# Nanobody variants against inorganic diphosphatase

Target, inorganic diphosphatase from the Terrabacteria group: MKPDLTFFLGQTVRVVVDRPLGSRHPRWPDLVYPVNYGELPGTVGGDGHPIDAYLLGWDRPVREARGVVTAVIVREDDAEDKLVVGRPGAHWTDAEIMKAVSFQEQYFQARAVR

Starting nanobody and first template, numbered sequentially along the chain: QVQLQESGGGLVQPGGSLRLSCAASGFTIRNAFMSWVRQAPGEGREWVSFISSRKGITYYADSVKGRFTIARDNVKNTLYLLMDSLKSDDTAVYYCAKFNLDSPDIENDYWGQGTQVTVSS

Co-folded model of the target and the binder:
């Protein structure tokens, strides 16, 4: 049973980026990250590692950022759900969120939960 | 329980062909990233090929491009590696793996037991 990440909704969190915007997956070079992607340090996700998060609202690569958790990406066919962390003061619809993360989430049975 | 069972390895002459199979159980192969990895004696593990979940996008290491083909049969829940134009450098134990997209570390994948491919020199 994976943890319920909806607890994080609306919170300001710090994300440490390990897949900067424009970078490639370390084992699949054709998978390019169109957004910064990283993890919340000190957290434990469904797989025992820190919770992963997409950063929305940054238009260049960053090493870390603080933002507001605006959605949970629930993967019905995977052990680990993901967070969507938005730039403070910005707003996204569910459709905009799913479009922004579909580059990776298209490979899972995933939906946004808010 | 994820289980992977490789088969189809053997002894083949240079220039020959082999088809490796990987029977998967405990998950639906169409919903997973699947890969082939090989390890020659005294060498580290070398990533050979993968096929993405759902869309089936394929990728190959430069050393096997144009010679090897990864394929899956979603009805039989089985992954294949079709190997043509085999060279002595292809001699290795070949492993089927369920690829963990979220990890940079190959050790976090699920592995089969491997099947030996030997290309006679």
């Amino acid at each position: 049973m994976k943890p319920d990440l909806t607890f994080f909704l609306g919170q300001t969190v710090r994300v440490v980026v390990d897949r900067p915007l424009g970078s490639r997956h370390p084992r699949w070079p054709d998978l390019v990250y169109p957004v910064n992607y990283g993890e919340l340090p000190g957290t434990v996700g469904g797989d025992g590692h820190p919770i992963d998060a997409y950063l929305l609202g940054w238009d260049r690569p960053v090493r870390e950022a603080r933002g507001v958790v605006t959605a949970v990406i629930v993967r019905e066919d995977d052990a680990e759900d993901k967070l969507v962390v938005g730039r403070p003061g910005a707003h996204w619809t569910d459709a905009e969120i799913m479009k922004a993360v579909s580059f990776q989430e298209q490979y899972f049975q995933a939906r946004a939960v808010r | 329980q994820v289980q992977l069972q490789e088969s189809g390895g053997g002894l083949v002459q240079p220039g020959g062909s082999l088809r490796l199979s990987c029977a998967a159980s405990g998950f639906t192969i169409r919903n997973a990233f699947m890969s082939w990895v090989r390890q020659a004696p005294g060498e580290g593990r070398e990533w050979v090929s993968f096929i993405s979940s759902r869309k089936g996008i394929t990728y190959y290491a430069d050393s096997v491009k144009g010679r090897f083909t990864i394929a899956r049969d979603n009805v039989k829940n089985t992954l294949y590696l079709l190997m043509d134009s085999l060279k002595s450098d292809d001699t290795a134990v070949y492993y089927c793996a369920k690829f963990n997209l979220d990890s940079p570390d190959i050790e976090n994948d699920y592995w089969g037991q491997g099947t030996q491919v030997t290309v006679s020199s």

All structures and binding effects here are computed rather than measured, and may be mistaken.

## CDR3 and the target's His25–Trp28 loop

Serine in place of Leu101, with tryptophan in place of Asp109, is expected to weaken binding. In the template, Leu101 rests against the target's His25, Trp28, Gln104 and Phe108, while Asp109 forms a salt bridge with target Arg27. The candidate cannot be placed reliably, plausibly because CDR3 gives up both a hydrophobic anchor and a charge pair. Neither mutation is kept.

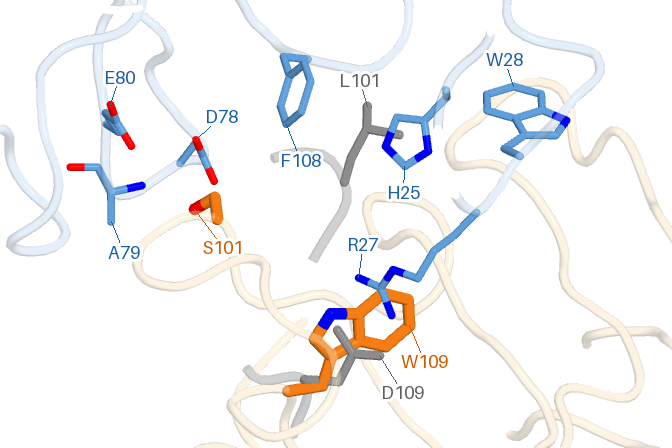
Serine at 101 and tryptophan at 109, overlaid on the template's pose near target His25, Arg27 and Trp28, with old side chains gray, new ones orange and target residues blue. These views use one predicted model apiece and draw its polar contacts as dashes; the text counts only contacts that most of the models share.

With tyrosine in place of Phe99 and tryptophan in place of Pro104, interaction with the target is predicted to be disfavoured. Phe99 lies against the target's His25 and Arg27, and Pro104 against its Pro26. No dependable complex emerges. Both mutations add bulk beside this loop, and losing proline may also loosen CDR3.

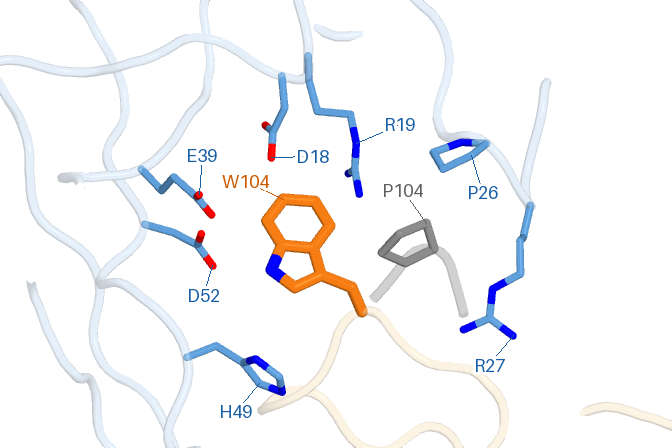
Tryptophan at 104, overlaid on the template's pose near target Pro26, Arg27 and His49.

Predicted affinity after leucine in place of Phe99 and aspartate in place of Asn100: reduced. Leucine removes the flat ring that meets target His25 and Arg27. Asn100 bonds to that arginine through backbone, which aspartate could also do, but the new geometry is too uncertain to separate the effects.

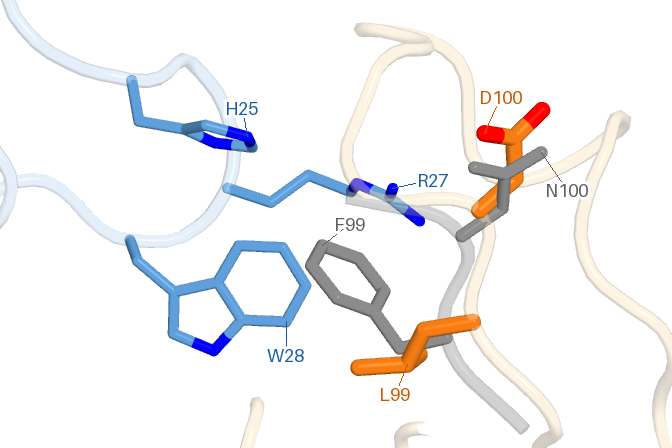
Leucine at 99 and aspartate at 100, with target His25, Arg27 and Trp28.

Methionine in place of Ile57, with glutamine in place of Asp102, is expected to weaken binding. Ile57 in CDR2 touches target Tyr107, and Asp102 in CDR3 forms salt bridges with target Arg75 and Lys82. The candidate has no clear binding mode. Neutral glutamine would ease repulsion from the target's nearby Asp52, Asp78 and Glu80, but the lost bridges may matter more.

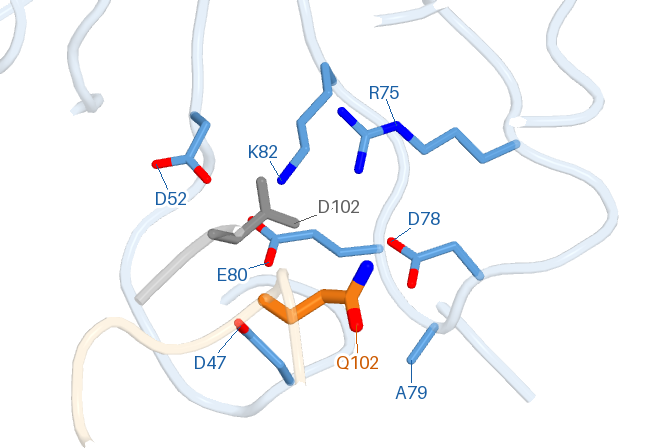
Glutamine at 102, overlaid on the template's pose among target Asp52, Arg75, Asp78 and Lys82.

## CDR1 and the target's aromatic residues

With histidine in place of Phe33 and tyrosine in place of Leu101, the modelled interaction is disfavoured. Phe33 in CDR1 contacts the target's Trp28 and Tyr107, and Leu101 shares that tryptophan. The new contacts are unresolved, though both mutations bring polar groups to a patch that probably prefers hydrocarbon.

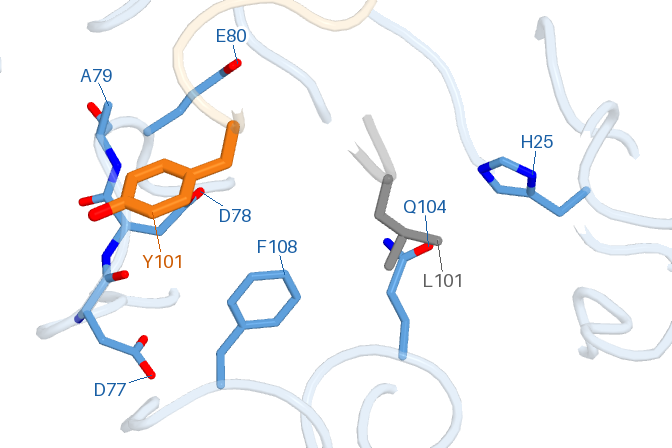
Tyrosine at 101, overlaid on the template's pose near target His25, Gln104 and Phe108.

Computed affinity after tyrosine in place of Phe33 and valine in place of Ile57: reduced. Both original residues lean on target Tyr107, and even these conservative changes leave the placement in doubt. The added hydroxyl may lack a partner, or the shorter valine may fall short of the ring.

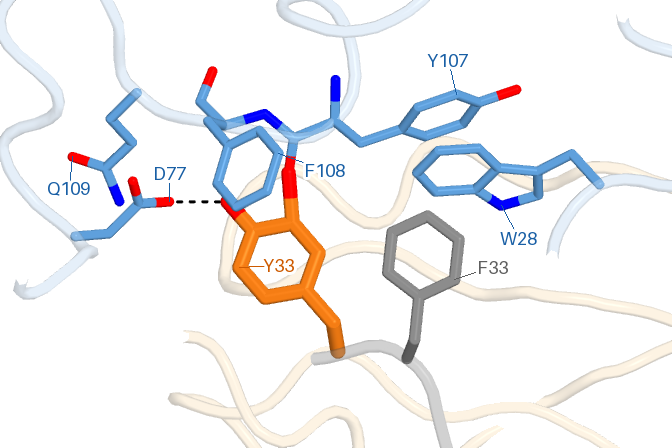
Tyrosine at 33, with target Trp28, Tyr107 and Phe108.

Aspartate in place of Asn31, with histidine in place of Phe33, is expected to weaken binding. Asn31 in CDR1 has no consistent partner on the target, and this candidate yields no trustworthy complex. Suspicion falls on the loss of Phe33's nonpolar ring, although histidine is not tested alone.

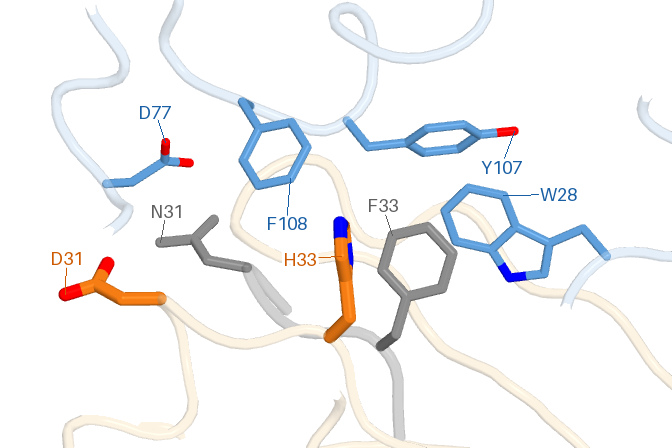
Histidine at 33 and aspartate at 31, with target Trp28, Asp77 and Tyr107.

## The charged pocket and the neighbouring aromatic surface

With tyrosine in place of Asn100 and glutamate in place of Asp102, interaction with the target is predicted to be strongly favoured. Glu102 keeps the salt bridges to target Arg75 and Lys82 and adds hydrogen bonds to target Tyr37 and Gln104. It is also clear of the target's Glu80, though still near Asp52 and Asp78. The extra methylene probably lets the same charge reach better partners. Tyr100 retains the backbone bond to target Arg27, and its share of the gain cannot be separated.

Elsewhere, binder Ser35 and Trp47 settle against target Trp28 as Phe33 leaves it, and Trp47 also meets target Arg27. Hydrogen bonds from Ser53 to the target's Tyr107 backbone and from Lys55 to its Gln106 are lost. This candidate becomes the template.

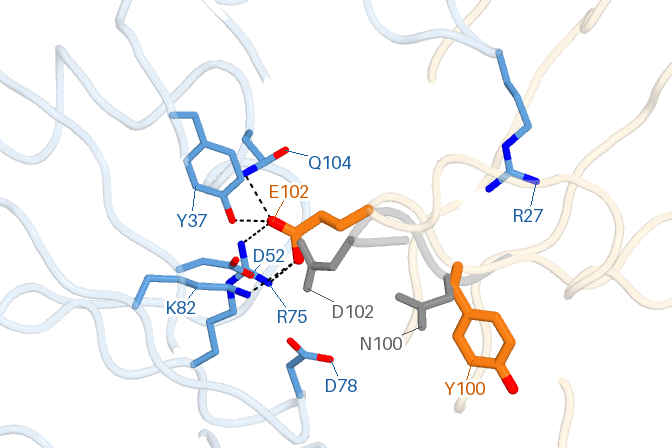
Glutamate at 102 and tyrosine at 100, with target Arg27, Tyr37, Arg75, Lys82 and Gln104.

Predicted affinity after methionine in place of Tyr59 and tyrosine in place of Phe99: sharply reduced. In the new template, Tyr59 in CDR2 lies against target Trp28 and Asp30 and hydrogen-bonds to the latter's backbone, while Phe99 meets target Arg27 and Trp28. No reliable arrangement is found. Methionine lacks both ring and hydroxyl, and a hydroxyl at 99 may be hard to accommodate.

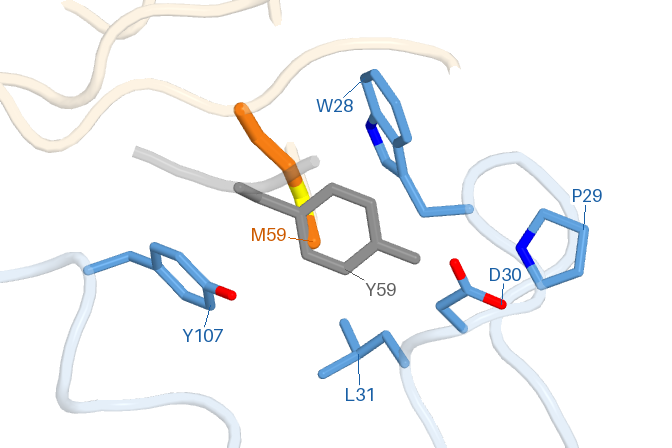
Methionine at 59, with target Trp28, Pro29 and Asp30.

Tyrosine in place of Ser52, with leucine in place of Ile57, is expected to weaken binding greatly. Both CDR2 positions touch target Tyr107, and Ser52 also hydrogen-bonds to its backbone. The candidate's position is uncertain, but a large ring may not fit where serine approaches so closely.

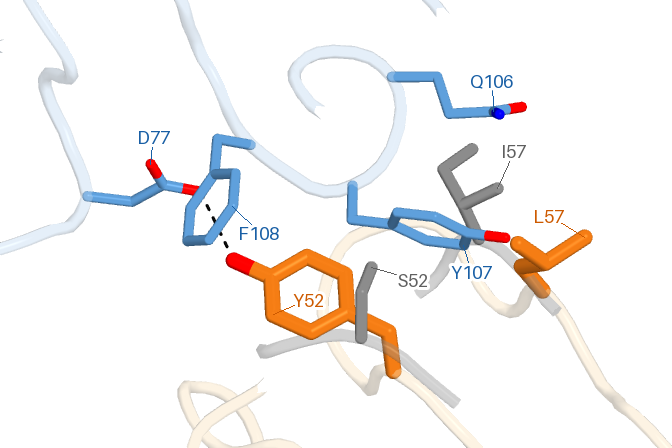
Tyrosine at 52 and leucine at 57, with target Gln106, Tyr107 and Phe108.

With aspartate in place of Ser35 and alanine in place of Tyr100, the modelled interaction is heavily disfavoured. Ser35 in CDR1 sits against target Trp28, where burying a charge would probably be costly. Alanine could keep the backbone bond to target Arg27 but might support CDR3 less well. There is no credible complex to settle which matters.

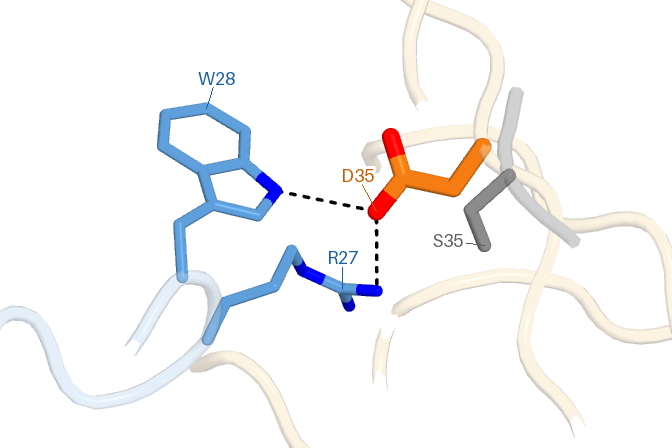
Aspartate at 35, with target Arg27 and Trp28.

Computed affinity after asparagine back in place of Tyr100 and proline in place of Leu101: greatly reduced. Leu101 contacts target Tyr107 and Phe108 and makes a backbone hydrogen bond to target His25. Proline has less reach, lacks the amide hydrogen and constrains the loop, which may explain why the candidate finds no definite placement. The reversion's own effect is unknown.

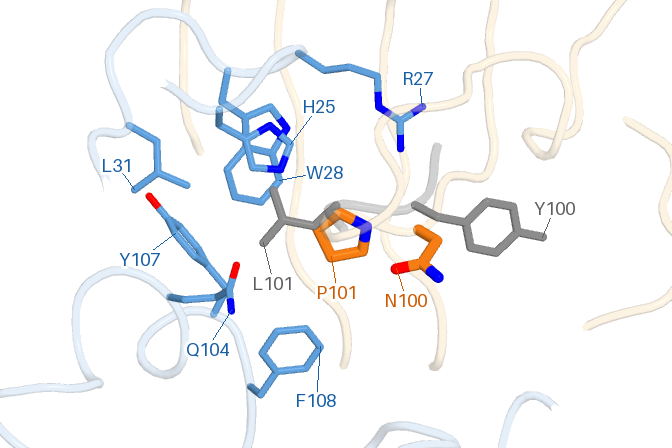
Proline at 101 and asparagine at 100, with target His25, Arg27, Tyr107 and Phe108.

## The interface rim and the target's Tyr107–Gln109 segment

Glutamine in place of Lys55, with tyrosine in place of Ser103, is expected to strengthen binding. In CDR2, Gln55 keeps lysine's hydrogen bond to the target's Phe108 backbone and its contact with Gln109, but drops the bond to the Gln106 backbone and the packing against Phe108. In CDR3, Tyr103 trades a backbone bond to target Arg27 for a hydrogen bond to target Asp47 and contact with His49.

Binder Lys65 also gains a salt bridge to target Asp30, while Leu101 reaches target Leu31 and Pro104 reaches target His25. Tyrosine's longer reach is a plausible source of the gain, but neither mutation is isolated. Both are carried into the template.

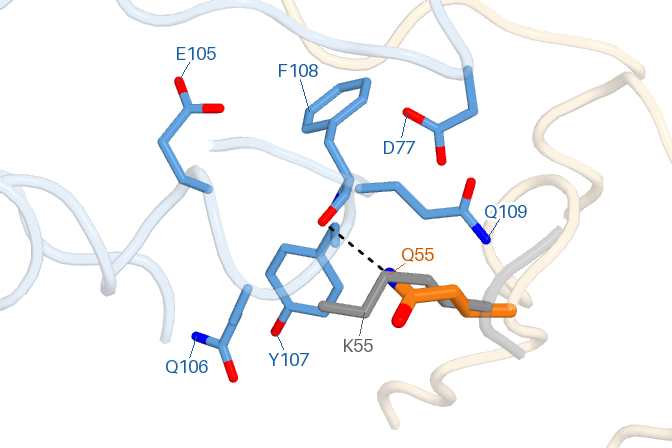
Glutamine at 55, with target Gln106, Phe108 and Gln109.

With proline in place of Phe33 and valine in place of Ile106, interaction is predicted to be strongly disfavoured. Phe33 now rests against target Tyr107 and Phe108, whereas Ile106 in CDR3 only grazes target Arg27. The complex is unresolved. Proline seems the likelier cause, since it removes the ring and may distort the backbone.

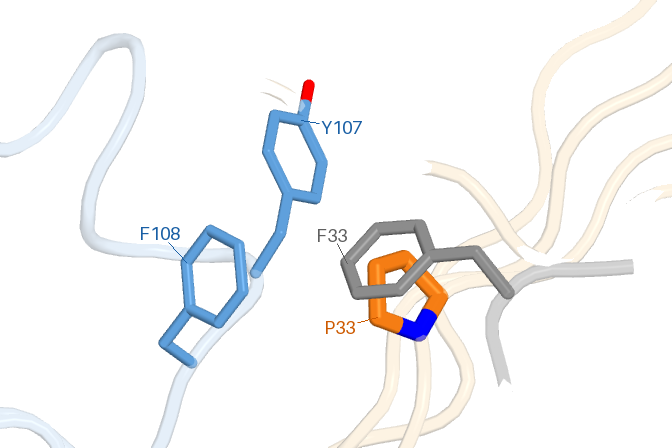
Proline at 33, with target Tyr107 and Phe108.

Predicted affinity after valine in place of Ser52 and leucine in place of Gln55: much reduced. Here the binder is placed, but differently. Position 52 moves from target Tyr107 to Trp28, and Leu55 meets Tyr107, losing the bond to the target's Phe108 backbone and the contact with Gln109.

Binder Arg54 gains a salt bridge to target Asp77, and Phe99 and Leu101 gain contacts with target Arg27 and His25, respectively. However, Ser35 and Trp47 leave target Trp28, and Phe50 leaves target Tyr107. The polar CDR2 residues may therefore help keep the aromatic contacts aligned.

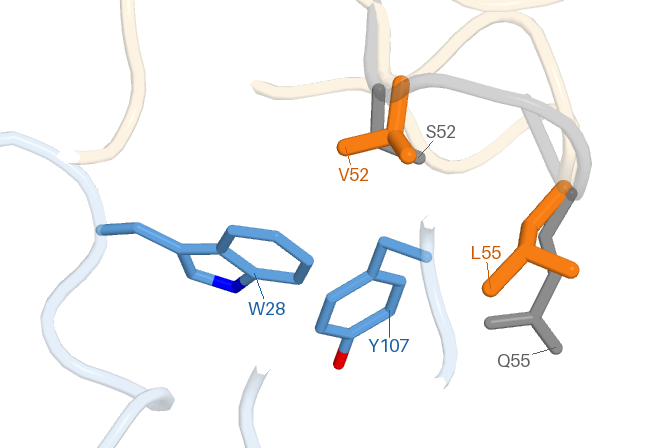
Leucine at 55 and valine at 52 near target Trp28 and Tyr107, with the template overlaid on the candidate's pose.

## Around the target's Arg27 and Trp28

Leucine in place of Ser35, with tyrosine in place of Asp105, is expected to weaken binding substantially. Ser35 adjoins target Trp28, and Asp105 in CDR3 makes only glancing contact with target Arg27. No convincing fit emerges. Together with the earlier aspartate at 35, this suggests there is little room beside the tryptophan.

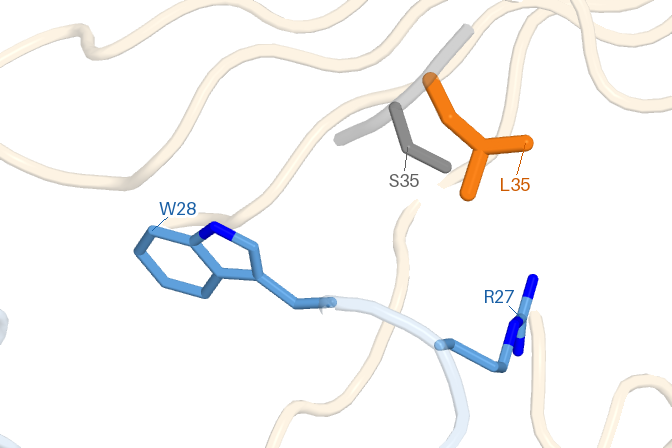
Leucine at 35, with target Arg27 and Trp28.

With leucine in place of Phe99 and tryptophan in place of Asp109, the computed interaction is heavily disfavoured. The mutations remove an aromatic partner of target Trp28 and the salt bridge to target Arg27. The new contacts cannot be read with confidence, and either loss could account for the result.

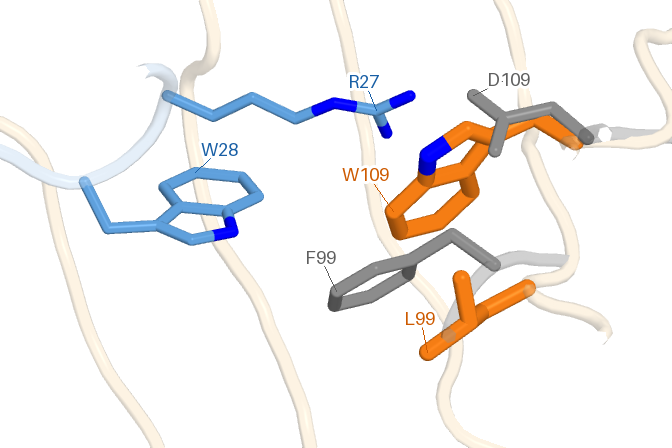
Leucine at 99 and tryptophan at 109, overlaid on the template's pose beside target Arg27 and Trp28.

Modelled affinity after glutamate in place of Leu101 and tryptophan in place of Ile106: sharply reduced. Leu101 sits among the target's Leu31, Tyr107 and Phe108, where a carboxylate would probably shed water with little compensation. Tryptophan adds bulk at a marginal contact with target Arg27. The binding mode is left undetermined.

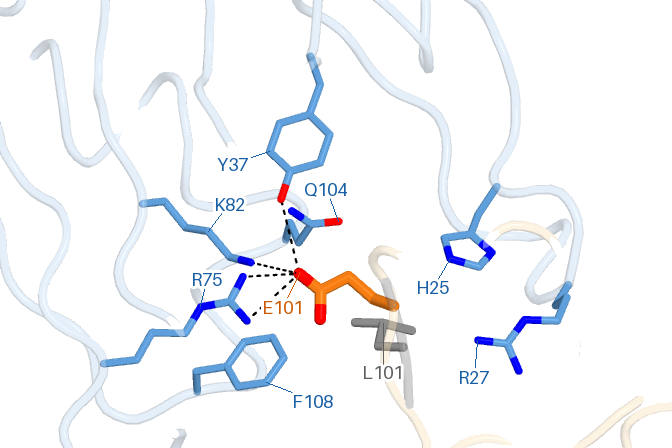
Glutamate at 101, with target His25, Gln104 and Phe108.

Asparagine in place of Tyr59, with valine in place of Leu101, is expected to weaken binding greatly. The candidate has no dependable placement, but both side chains are shorter. Asparagine may not span target Trp28 and Asp30, and valine may underfill the space by target Leu31, Tyr107 and Phe108. The template stays as it is.

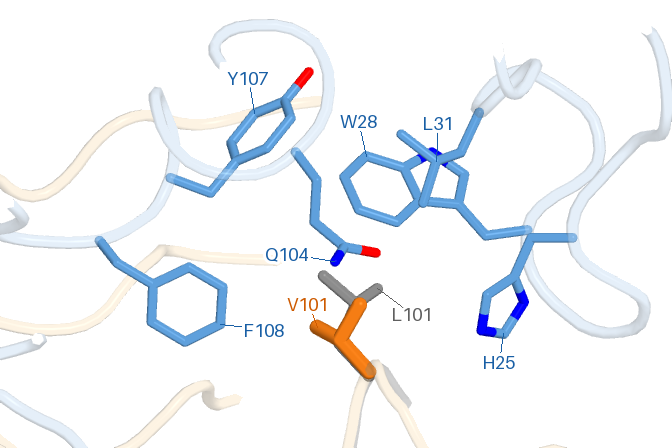
Valine at 101, with target Leu31, Tyr107 and Phe108.

## The interface as a whole

The best design of the series has Gln55, Tyr100, Glu102 and Tyr103. It is predicted to bind far better than the starting nanobody, with moderate confidence in the modelled interface.

Its sequence: QVQLQESGGGLVQPGGSLRLSCAASGFTIRNAFMSWVRQAPGEGREWVSFISSRQGITYYADSVKGRFTIARDNVKNTLYLLMDSLKSDDTAVYYCAKFYLEYPDIENDYWGQGTQVTVSS

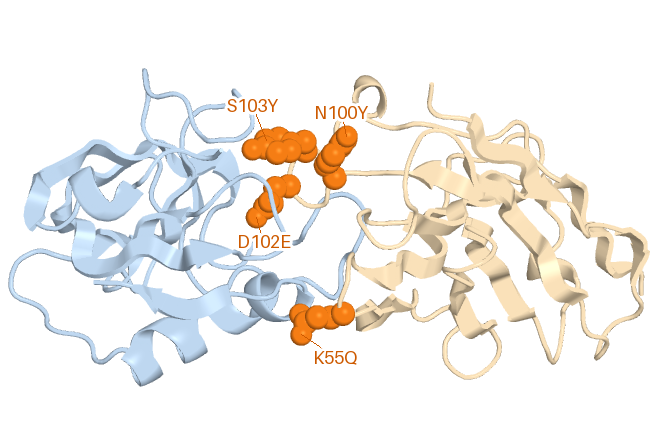
The whole complex, with the target pale blue, the binder pale orange and the side chains that differ from the start as orange spheres.

The predictions favour a binder that surrounds the target's Trp28, Tyr107 and Phe108 with closely fitting side chains. Phe33, Trp47, Phe50, Tyr59 and Phe99 supply rings, Ile57 and Leu101 supply aliphatic surface, and small serines at 35 and 52 appear to suit the tight spots.

They also favour well-placed polar groups. An acid at 102 pairs with target Arg75 and Lys82, and glutamate reaches target Tyr37 and Gln104 as well. Asp109 complements target Arg27, and Lys65 complements target Asp30. At the rim, the preferred design has a hydrogen-bonding side chain at 55 for the target's Phe108 backbone and a tyrosine at 103 for its Asp47 and His49. The contacts do not explain any benefit from Tyr100.

The predictions argue against charge or bulk at 35, larger residues at 52, polar or shorter residues at 101, proline at 33 or 101, replacing the rings at 33, 59 and 99, and removing the acids at 102 and 109. Because the mutations come in pairs, each of these single-position preferences remains an inference.